Interviewer: What chemical problem does this site pose?

Designer: It is two surfaces in one. An exposed strand edge offers backbone hydrogen bonds, and beside it lies a greasy helical patch ringed by charged side chains, most of them basic. A binder has to cover the grease without leaving those charges badly matched.

Interviewer: The target is guanylate kinase from Pasteurellaceae, perhaps one domain of it, and the binder is an 88-residue minibinder. Here are the starting sequences.

Target: MKTIFILPPSREELKKRLVGRGQDSEETIAKRMAEAKSEISHYSEFDYVIVNDDFQQALSELKAILTAERLKLASQEIRHKALIEQLLAK
Starting binder: MSLEERRRLAFEAMSEGGPQRIEFDWEPVSDELTEKILTFALYASQNAPDEIERIVESLTDEEFDLLFEAFSAASRDRFADALREYRQ

In silico complex, binder last:
Amino acid sequence: MKTIFILPPSREELKKRLVGRGQDSEETIAKRMAEAKSEISHYSEFDYVIVNDDFQQALSELKAILTAERLKLASQEIRHKALIEQLLAK
Amino acid sequence: MSLEERRRLAFEAMSEGGPQRIEFDWEPVSDELTEKILTFALYASQNAPDEIERIVESLTDEEFDLLFEAFSAASRDRFADALREYRQ
């Protein structure tokens, strides 16, 4: 199992995203900022990190990670077992 | 708690614009569902509730459960915190 951590592009953008539609109190927003900072402090425990600034670029990066993981030998041996056995048959 | 209310609270917890964490099992998820999960994670990190709602509405109950499981325990803890905050 692989893990991916998605970061906001700046502290300012993080706060804008946490405020959202403005339905939460300032106290709730402050709590969420503290929680986000705590979560971010664990970034180095993840297998991959991406920054979500440009949506299409971030999506492309996520897809690239998954494609690369699916191409690893262990996965491909299972997926193509019959083909490999066929090519190796006497 | 009803399944609909649980989905709504999970949706709210995931869409709050904070950092997102994806744990992904490689094989059982279709390409279509995979793209929905990745798109959901990006929209959630951007706090784009209209786009997130469209994705959630397109999911079967089974697909929603798979999407919910793709996020880390920390994301599920945000759901539990949101439940305590909003039901109190």
């Amino acid at each position: 199992m692989k893990t991916i951590f998605i970061l906001p592009p700046s502290r300012e953008e993080l706060k804008k995203r946490l405020v959202g539609r403005g339905q939460d109190s300032e106290e709730t927003i402050a709590k969420r900022m503290a929680e986000a900072k705590s979560e971010i402090s664990h970034y180095s425990e993840f297998d991959y990190v991406i920054v979500n600034d440009d949506f299409q670029q971030a999506l492309s990066e996520l897809k690239a990670i998954l494609t690369a993981e699916r191409l690893k030998l262990a996965s491909q041996e299972i997926r193509h077992k019959a083909l490999i056995e066929q090519l190796l048959a006497k | 708690m009803s399944l609909e209310e649980r989905r709504r609270l999970a949706f709210e917890a995931m869409s709050e614009g904070g950092p997102q964490r994806i744990e992904f099992d490689w094989e059982p998820v279709s390409d279509e569902l995979t793209e929905k999960i990745l798109t959901f994670a990006l929209y959630a990190s951007q706090n784009a509730p209209d786009e997130i709602e469209r994705i959630v509405e397109s999911l079967t109950d089974e697909e929603f459960d798979l999407l919910f499981e793709a996020f880390s325990a920390a994301s599920r803890d945000r759901f539990a915190d949101a439940l305590r905050e909003y039901r109190q």

Designer: The structures and the outcomes are both computed, not measured, so any of them may be wrong. In the starting model, binder strand 1 (Gln20 to Glu23) pairs with the target strand around Ile4 and Ile6, while binder helix 2 covers target Phe55, Leu59 and Leu62.

Interviewer: Trial 1 is Glu16Asp/Thr39Leu/Tyr43Ile, one loop mutation and two on helix 2. What happens?

Designer: The calculation strongly disfavors it, and the working design stays. Loop residue 16 has only marginal contact with target Arg17 and Leu18, and Asp also comes near Arg32. Leu39 keeps Thr39's packing on Phe55 and adds Leu59; Ile43 still touches Phe55, but without an aromatic ring. These contacts don't account for so large a drop.

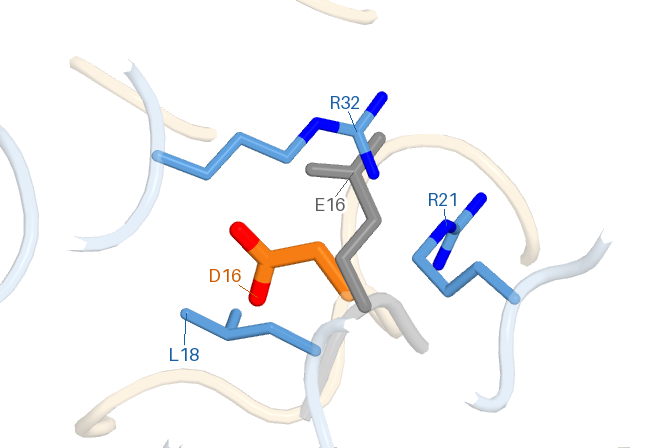
Glu16Asp, with the old side chain in gray, the new one in orange and target Leu18, Arg21 and Arg32 in blue. Here and below, any dashes link polar atoms that lie close in one sampled model; a bond that most other predictions lack is treated as absent in the text.

Interviewer: Trial 2 is Leu42Ala/Asp81Glu. Leu42 sits mid-helix, over the greasy patch.

Designer: It is neither favored nor disfavored, so it isn't carried forward. Leu42 packs on target Ile6, Asn52, Phe55, Ala58, Leu59 and Leu62; Ala42 keeps only Phe55, plus the backbone hydrogen bond to Asn52. Residue 81 has no steady target contact. Why so much lost packing costs so little is unexplained.

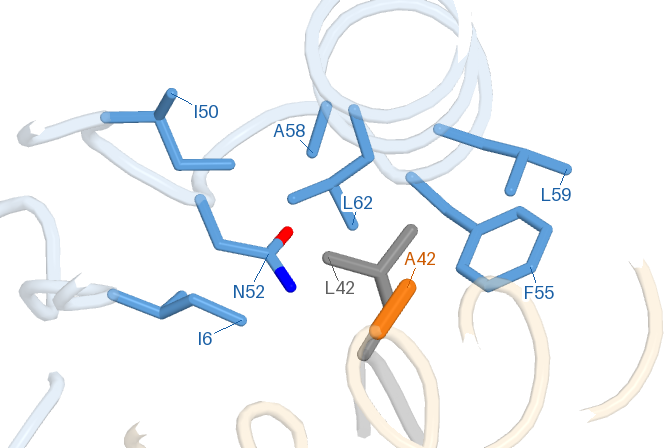
Leu42Ala, with target Ile6, Asn52, Phe55, Ala58, Leu59 and Leu62.

Interviewer: Trial 3 is Tyr43Arg/Leu59Met, the second being the binder's own Leu59.

Designer: The calculation is indifferent, and the working design stays. Tyr43, on helix 2, packs on target Phe55, and so does Arg43, probably through the greasy part of its long chain. Binder residue 59 has no steady target contact either way.

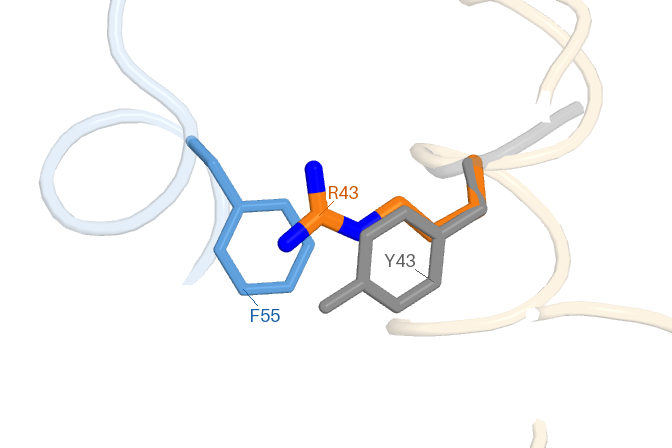
Tyr43Arg, with target Phe55.

Interviewer: Trial 4 is Trp26Phe/Leu38His.

Designer: Disfavored, so neither mutation is kept. In the loop, Phe26 holds Trp26's contacts with target Leu66 and Glu69 and adds Lys2. On helix 2, Leu38 packs on Leu59, Leu62 and Lys63, whereas His38 reaches Leu62 and Leu66. A polar ring may suit that greasy spot less well, but the pair isn't separated.

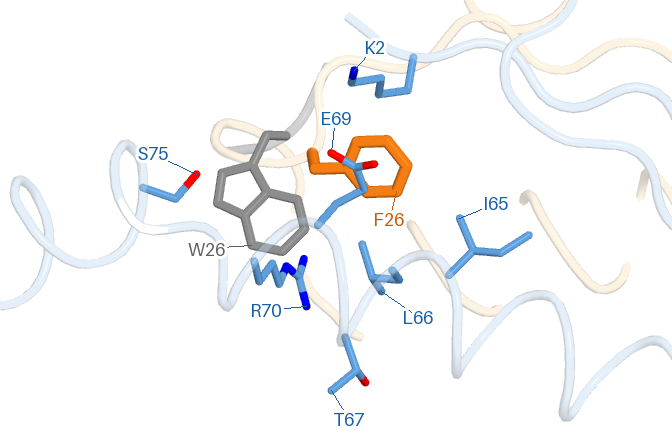
Trp26Phe, with target Lys2, Leu66, Glu69 and Arg70.

Interviewer: Trial 5 is Glu16Asp/Glu27Leu/Glu35Lys.

Designer: This one is disfavored too, and is dropped. Glu35, on helix 2, forms a salt bridge with target Lys63, and Lys35 puts like charge there instead. Leu27, in the loop, gives up a salt bridge with Arg79. Asp16 changes little. Lost charge pairing is a likely reason, though the blame can't be divided.

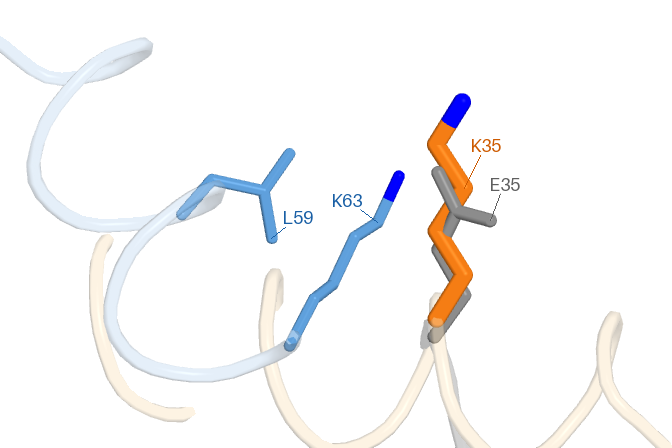
Glu35Lys, with target Leu59 and Lys63.

Interviewer: Trial 6 is Thr39Phe/Asp50Thr.

Designer: No real preference, so the working design stands. Phe39 keeps the helix 2 contact with target Phe55 and adds Leu59, but a neighboring hydrogen bond from Thr34 to Arg70 disappears, which may offset the gain. Residue 50, on helix 3, only grazes Arg21 before and after.

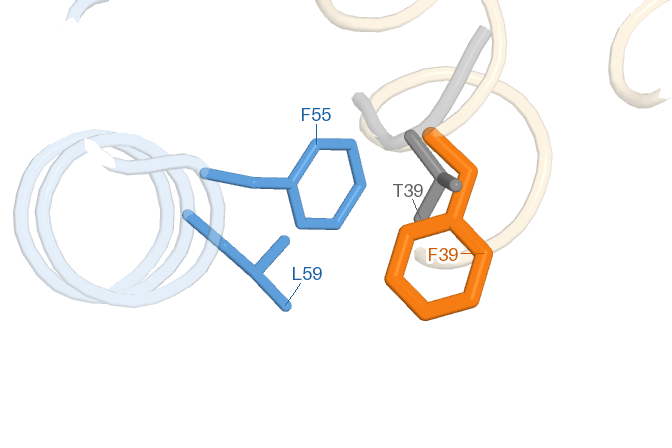
Thr39Phe, with target Phe55 and Leu59.

Interviewer: Trial 7 is Asp25Asn/Pro49Gln, both at the margin.

Designer: Again neither favored nor disfavored, and not adopted. Asp25, in the loop, sits lightly against target Met1, and Asn25 loses even that. Residue 49, at helix 3, stays at the fringe of Arg21. Such slight contacts probably leave little to gain or lose.

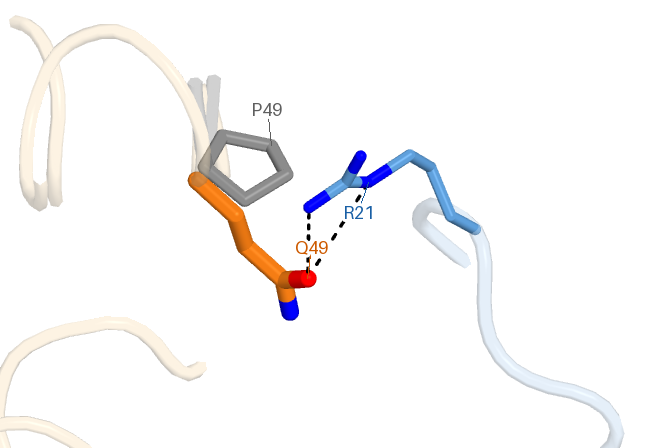
Pro49Gln, with target Arg21.

Interviewer: Trial 8 is Phe24Leu/Ser45Gln.

Designer: Favored by the calculation, so both mutations are carried forward. Leu24 keeps the loop's backbone pairing with target Lys2 but swaps packing on Leu66 for Lys2, Ile4 and Tyr48. On helix 2, Ser45 has one hydrogen bond, to Asn52; the longer Gln45 bonds to Arg17 and Asn52 and packs on Ile6 and Pro8. That added reach may help, although Leu24 could share the credit.

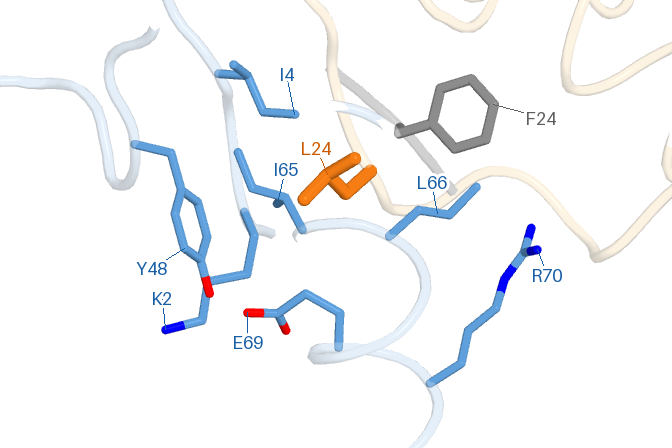
Phe24Leu, with target Lys2, Ile4, Tyr48 and Leu66.

Interviewer: On that new working design, trial 9 is Gly17Leu/Thr34Lys/Leu38Arg.

Designer: Strongly disfavored, and the working design stays. The model no longer places the binder reliably, so the new contacts can't be read. Before the change, Thr34 lies near target Arg70 and Leu38 packs beside Lys63, so two added positive charges probably meet repulsion. Gly17, a loop residue near Leu14, Arg17 and Leu18, also changes, so no single culprit emerges.

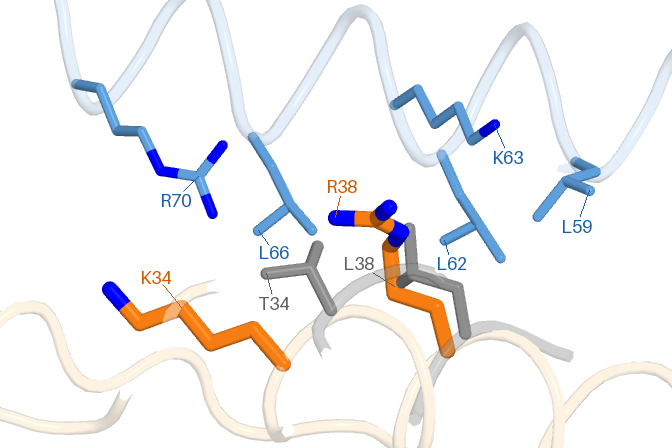
Leu38Arg and Thr34Lys, with target Leu59, Leu62, Lys63, Leu66 and Arg70.

Interviewer: Trial 10 is Leu42Ile/Gln45Ile/Asn47Tyr.

Designer: The calculation strongly disfavors this trio as well, and it is rejected. Once more the predicted placement is unreliable. What is at stake is clear: Gln45's hydrogen bonds to target Arg17 and Asn52, and Asn47's to the backbone of Arg17. Ile45 can't replace the former with its side chain, which may contribute.

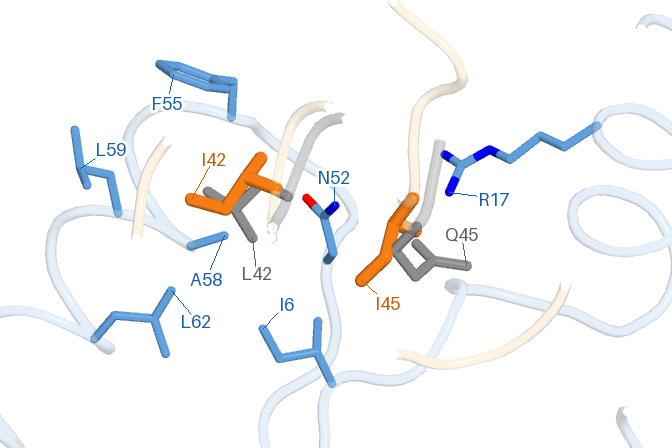
Leu42Ile and Gln45Ile, with target Ile6, Arg17, Asn52, Phe55 and Leu62.

Interviewer: Trial 11 is Asp25Glu/Gln45Trp.

Designer: Strongly disfavored, so Gln45 and Asp25 remain. Trp45 packs broadly, on target Ile6, Leu7, Pro8, Arg17 and Asn52, but loses both side-chain hydrogen bonds. Glu25 gains one to the backbone of Met1. Trp's bulk may disturb the fit, since Leu38 and Thr39 nearby each lose a contact.

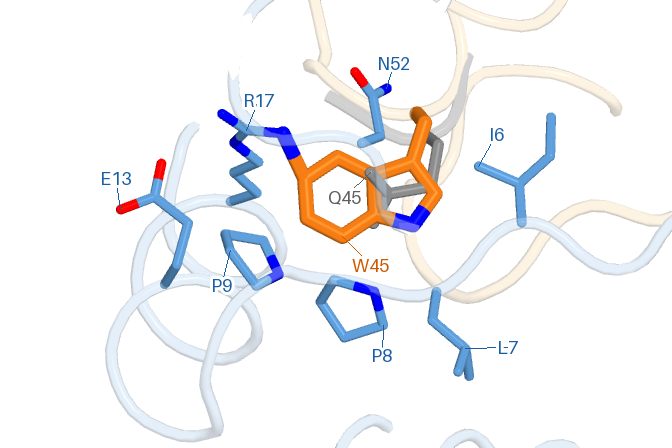
Gln45Trp, with target Ile6, Leu7, Pro8, Arg17 and Asn52.

Interviewer: Trial 12 is Glu27Gly/Glu35Asn/Gln45Arg.

Designer: It is disfavored by a wide margin and goes no further. Arg45 drops the packing on target Ile6 and Pro8 and the side-chain hydrogen bonds, leaving a backbone one to Arg17. Asn35 trades the salt bridge with Lys63 for a hydrogen bond. Residue 27 has no steady contact in either version. Positive charge beside Arg17 is a plausible problem, but not an isolated one.

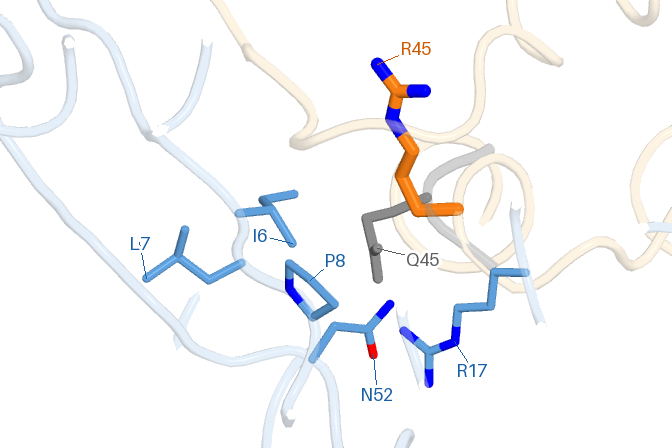
Gln45Arg, with target Ile6, Pro8, Arg17 and Asn52.

Interviewer: Trial 13 is Gln20Asn/Arg21Leu/Leu42Ile, two strand mutations and one on helix 2.

Designer: Disfavored, and not kept. Asn20 retains the backbone pairing with target Ile6 and gains a hydrogen bond to Glu39. Leu21 exchanges Arg21's packing on Phe5 for Thr3, keeping Phe46. Ile42 loses Ile6 and the packing on Asn52. Neighboring Pro19 also lets go of Phe5, Ala36 and Glu39, so a looser strand edge may be the cost.

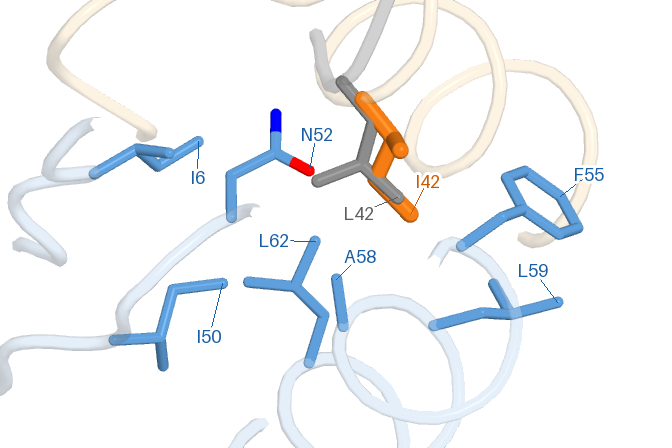
Leu42Ile, with target Ile6, Asn52, Phe55, Ala58, Leu59 and Leu62.

Interviewer: Trial 14 is Glu16Lys/Asp50Gly, with a charge reversal in the loop.

Designer: The calculation has no preference, and the working design is unchanged. Lys16 stays marginally near target Arg17 and Leu18 but leaves Arg32. Residue 50 has no steady contact before or after. With contacts this faint, even a reversed charge seems to matter little.

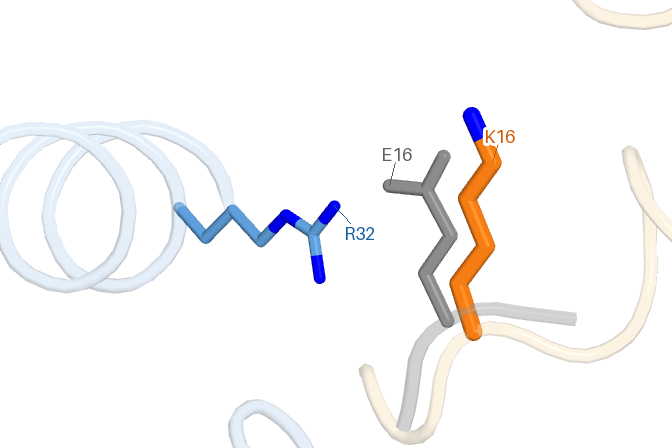
Glu16Lys, with target Arg32.

Interviewer: Trial 15 is Glu23Asn/Glu27Pro/Leu38Ile.

Designer: Neutral, so nothing is carried forward. Ile38 keeps Leu38's packing on target Leu59, Leu62 and Lys63 and adds Leu66; one greasy side chain probably substitutes for another. Asn23, on the strand, still packs on Met1, and residue 27 remains without steady contact.

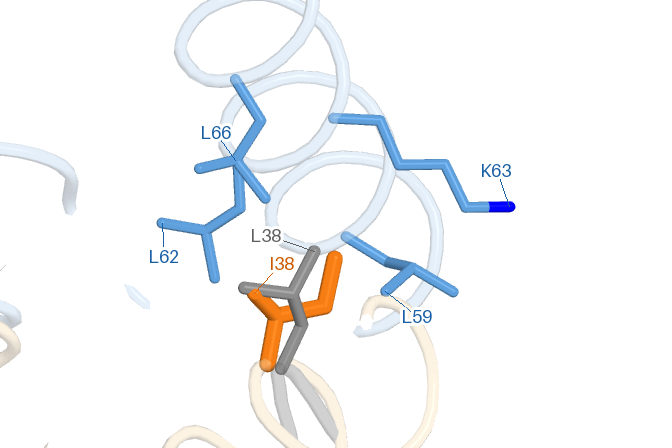
Leu38Ile, with target Leu59, Leu62, Lys63 and Leu66.

Interviewer: Trial 16 is Glu23Lys/Leu24Met/Thr34Asp.

Designer: Favored, and all three mutations join the working design. Asp34, on helix 2, forms a salt bridge with target Arg70, where Thr34 has only slight contact. Met24 keeps the backbone pairing with Lys2 and packs on Ile4, Ile65, Leu66 and Glu69. Lys23 still packs on Met1. Opposite charge at Arg70 is a sensible reason, but the three aren't tested apart.

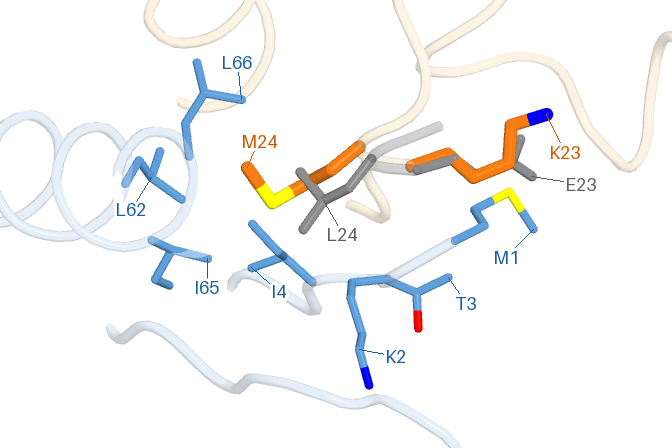
Leu24Met and Glu23Lys, with target Met1, Lys2, Ile4, Ile65 and Leu66.

Interviewer: Trial 17 is Pro19Gly/Arg21Glu/Leu42Phe.

Designer: Strongly disfavored, so the working design holds. Pro19 packs on target Phe5, Ala36, Glu39 and Ile40, and Gly19 has almost none of that. Glu21 loses Phe5 but keeps Phe46. Phe42 gives up Ile6, Leu59 and Leu62 and picks up Asp54. Lost greasy contact is the likeliest common thread.

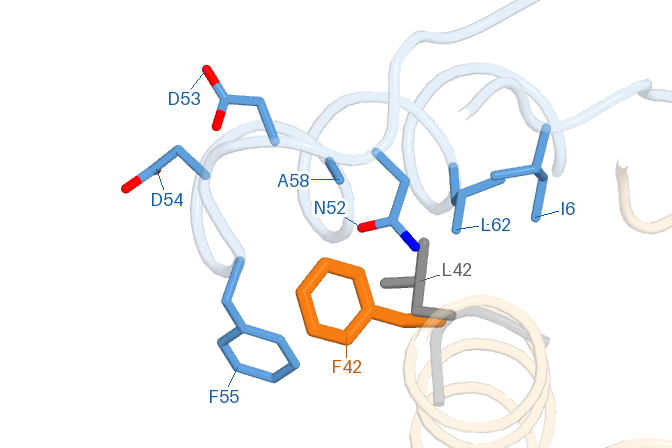
Leu42Phe, with target Ile6, Asn52, Asp54, Phe55, Ala58 and Leu62.

Interviewer: Trial 18 is Gly17Tyr/Gly18Ile/Gln45Val.

Designer: This is also strongly disfavored and is set aside. Val45 keeps Ile6 but loses Leu7, Pro8 and the hydrogen bonds to Arg17 and Asn52, which its side chain can't make. Ile18 packs on target Leu18, while Tyr17 finds no steady contact. Pro19 next door loses Ala36, Glu39 and Ile40, so the bulkier loop may share the blame.

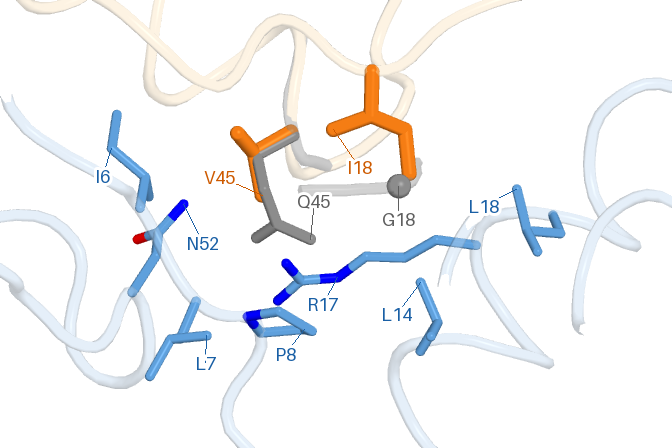
Gln45Val and Gly18Ile, with target Ile6, Pro8, Leu14, Arg17, Leu18 and Asn52.

Interviewer: Trial 19 is Gln20Met/Met24Leu.

Designer: Neither favored nor disfavored, so Gln20 and Met24 stay. Met20 keeps the backbone pairing with target Ile6 and packs on it too. Leu24 gives up Ile65 and Leu66 but gains Lys2, with its own backbone pairing intact. The gain and loss may roughly cancel.

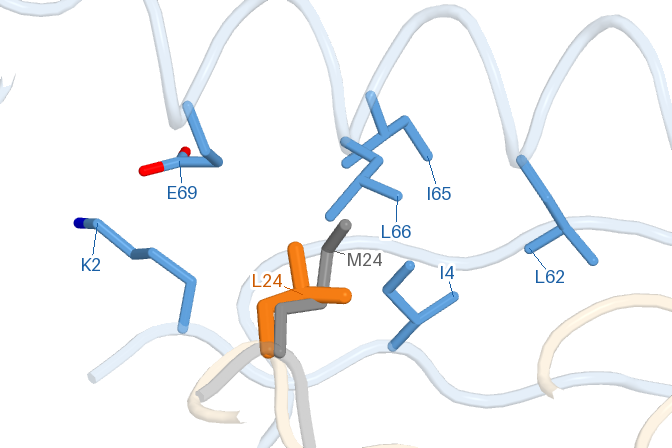
Met24Leu, with target Lys2, Ile4, Ile65, Leu66 and Glu69.

Interviewer: Which design ends up best overall?

Designer: The one from trial 16, which carries Glu23Lys/Phe24Met/Thr34Asp/Ser45Gln relative to the start. The calculation strongly favors it over the starting design.

Final binder: MSLEERRRLAFEAMSEGGPQRIKMDWEPVSDELDEKILTFALYAQQNAPDEIERIVESLTDEEFDLLFEAFSAASRDRFADALREYRQ

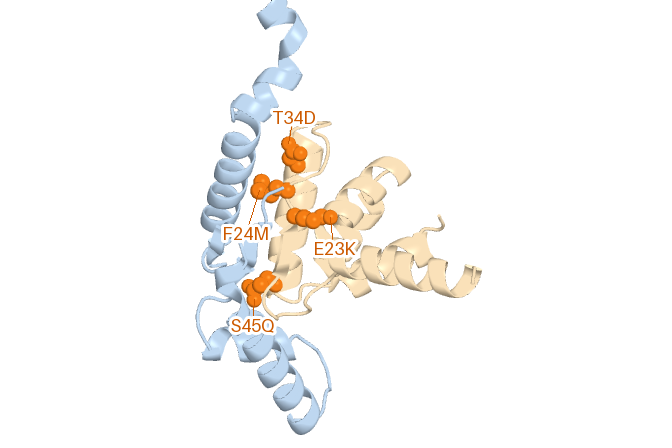
The whole final complex, target in pale blue and binder in pale orange, with side chains that differ from the start as orange spheres.

Interviewer: So what does this target want from a binder?

Designer: The predictions favor a strand that pairs with target Lys2, Ile4 and Ile6, with Pro19 and Arg21 kept at its edge; the trials replacing them are disfavored, always in company. Position 24 wants a flexible greasy side chain, and Met and Leu score alike.

On helix 2, position 45 wants Gln, long enough to pack and polar enough to hydrogen-bond with Arg17 and Asn52. Ile, Trp, Arg and Val there all fall in strongly disfavored trials, though never alone. Position 38 wants Leu or Ile, while His and Arg appear only in disfavored combinations. Acids suit positions 34 and 35, facing Arg70 and Lys63, and Lys at either is best avoided.

Leu42 makes the broadest greasy contact, yet Ala42 comes out neutral, so its importance is uncertain. Bulk at Gly17 is a risk, again never tested alone. Positions 16, 23, 25 and 50 tolerate change in several trials, so they are poor places to look for large gains.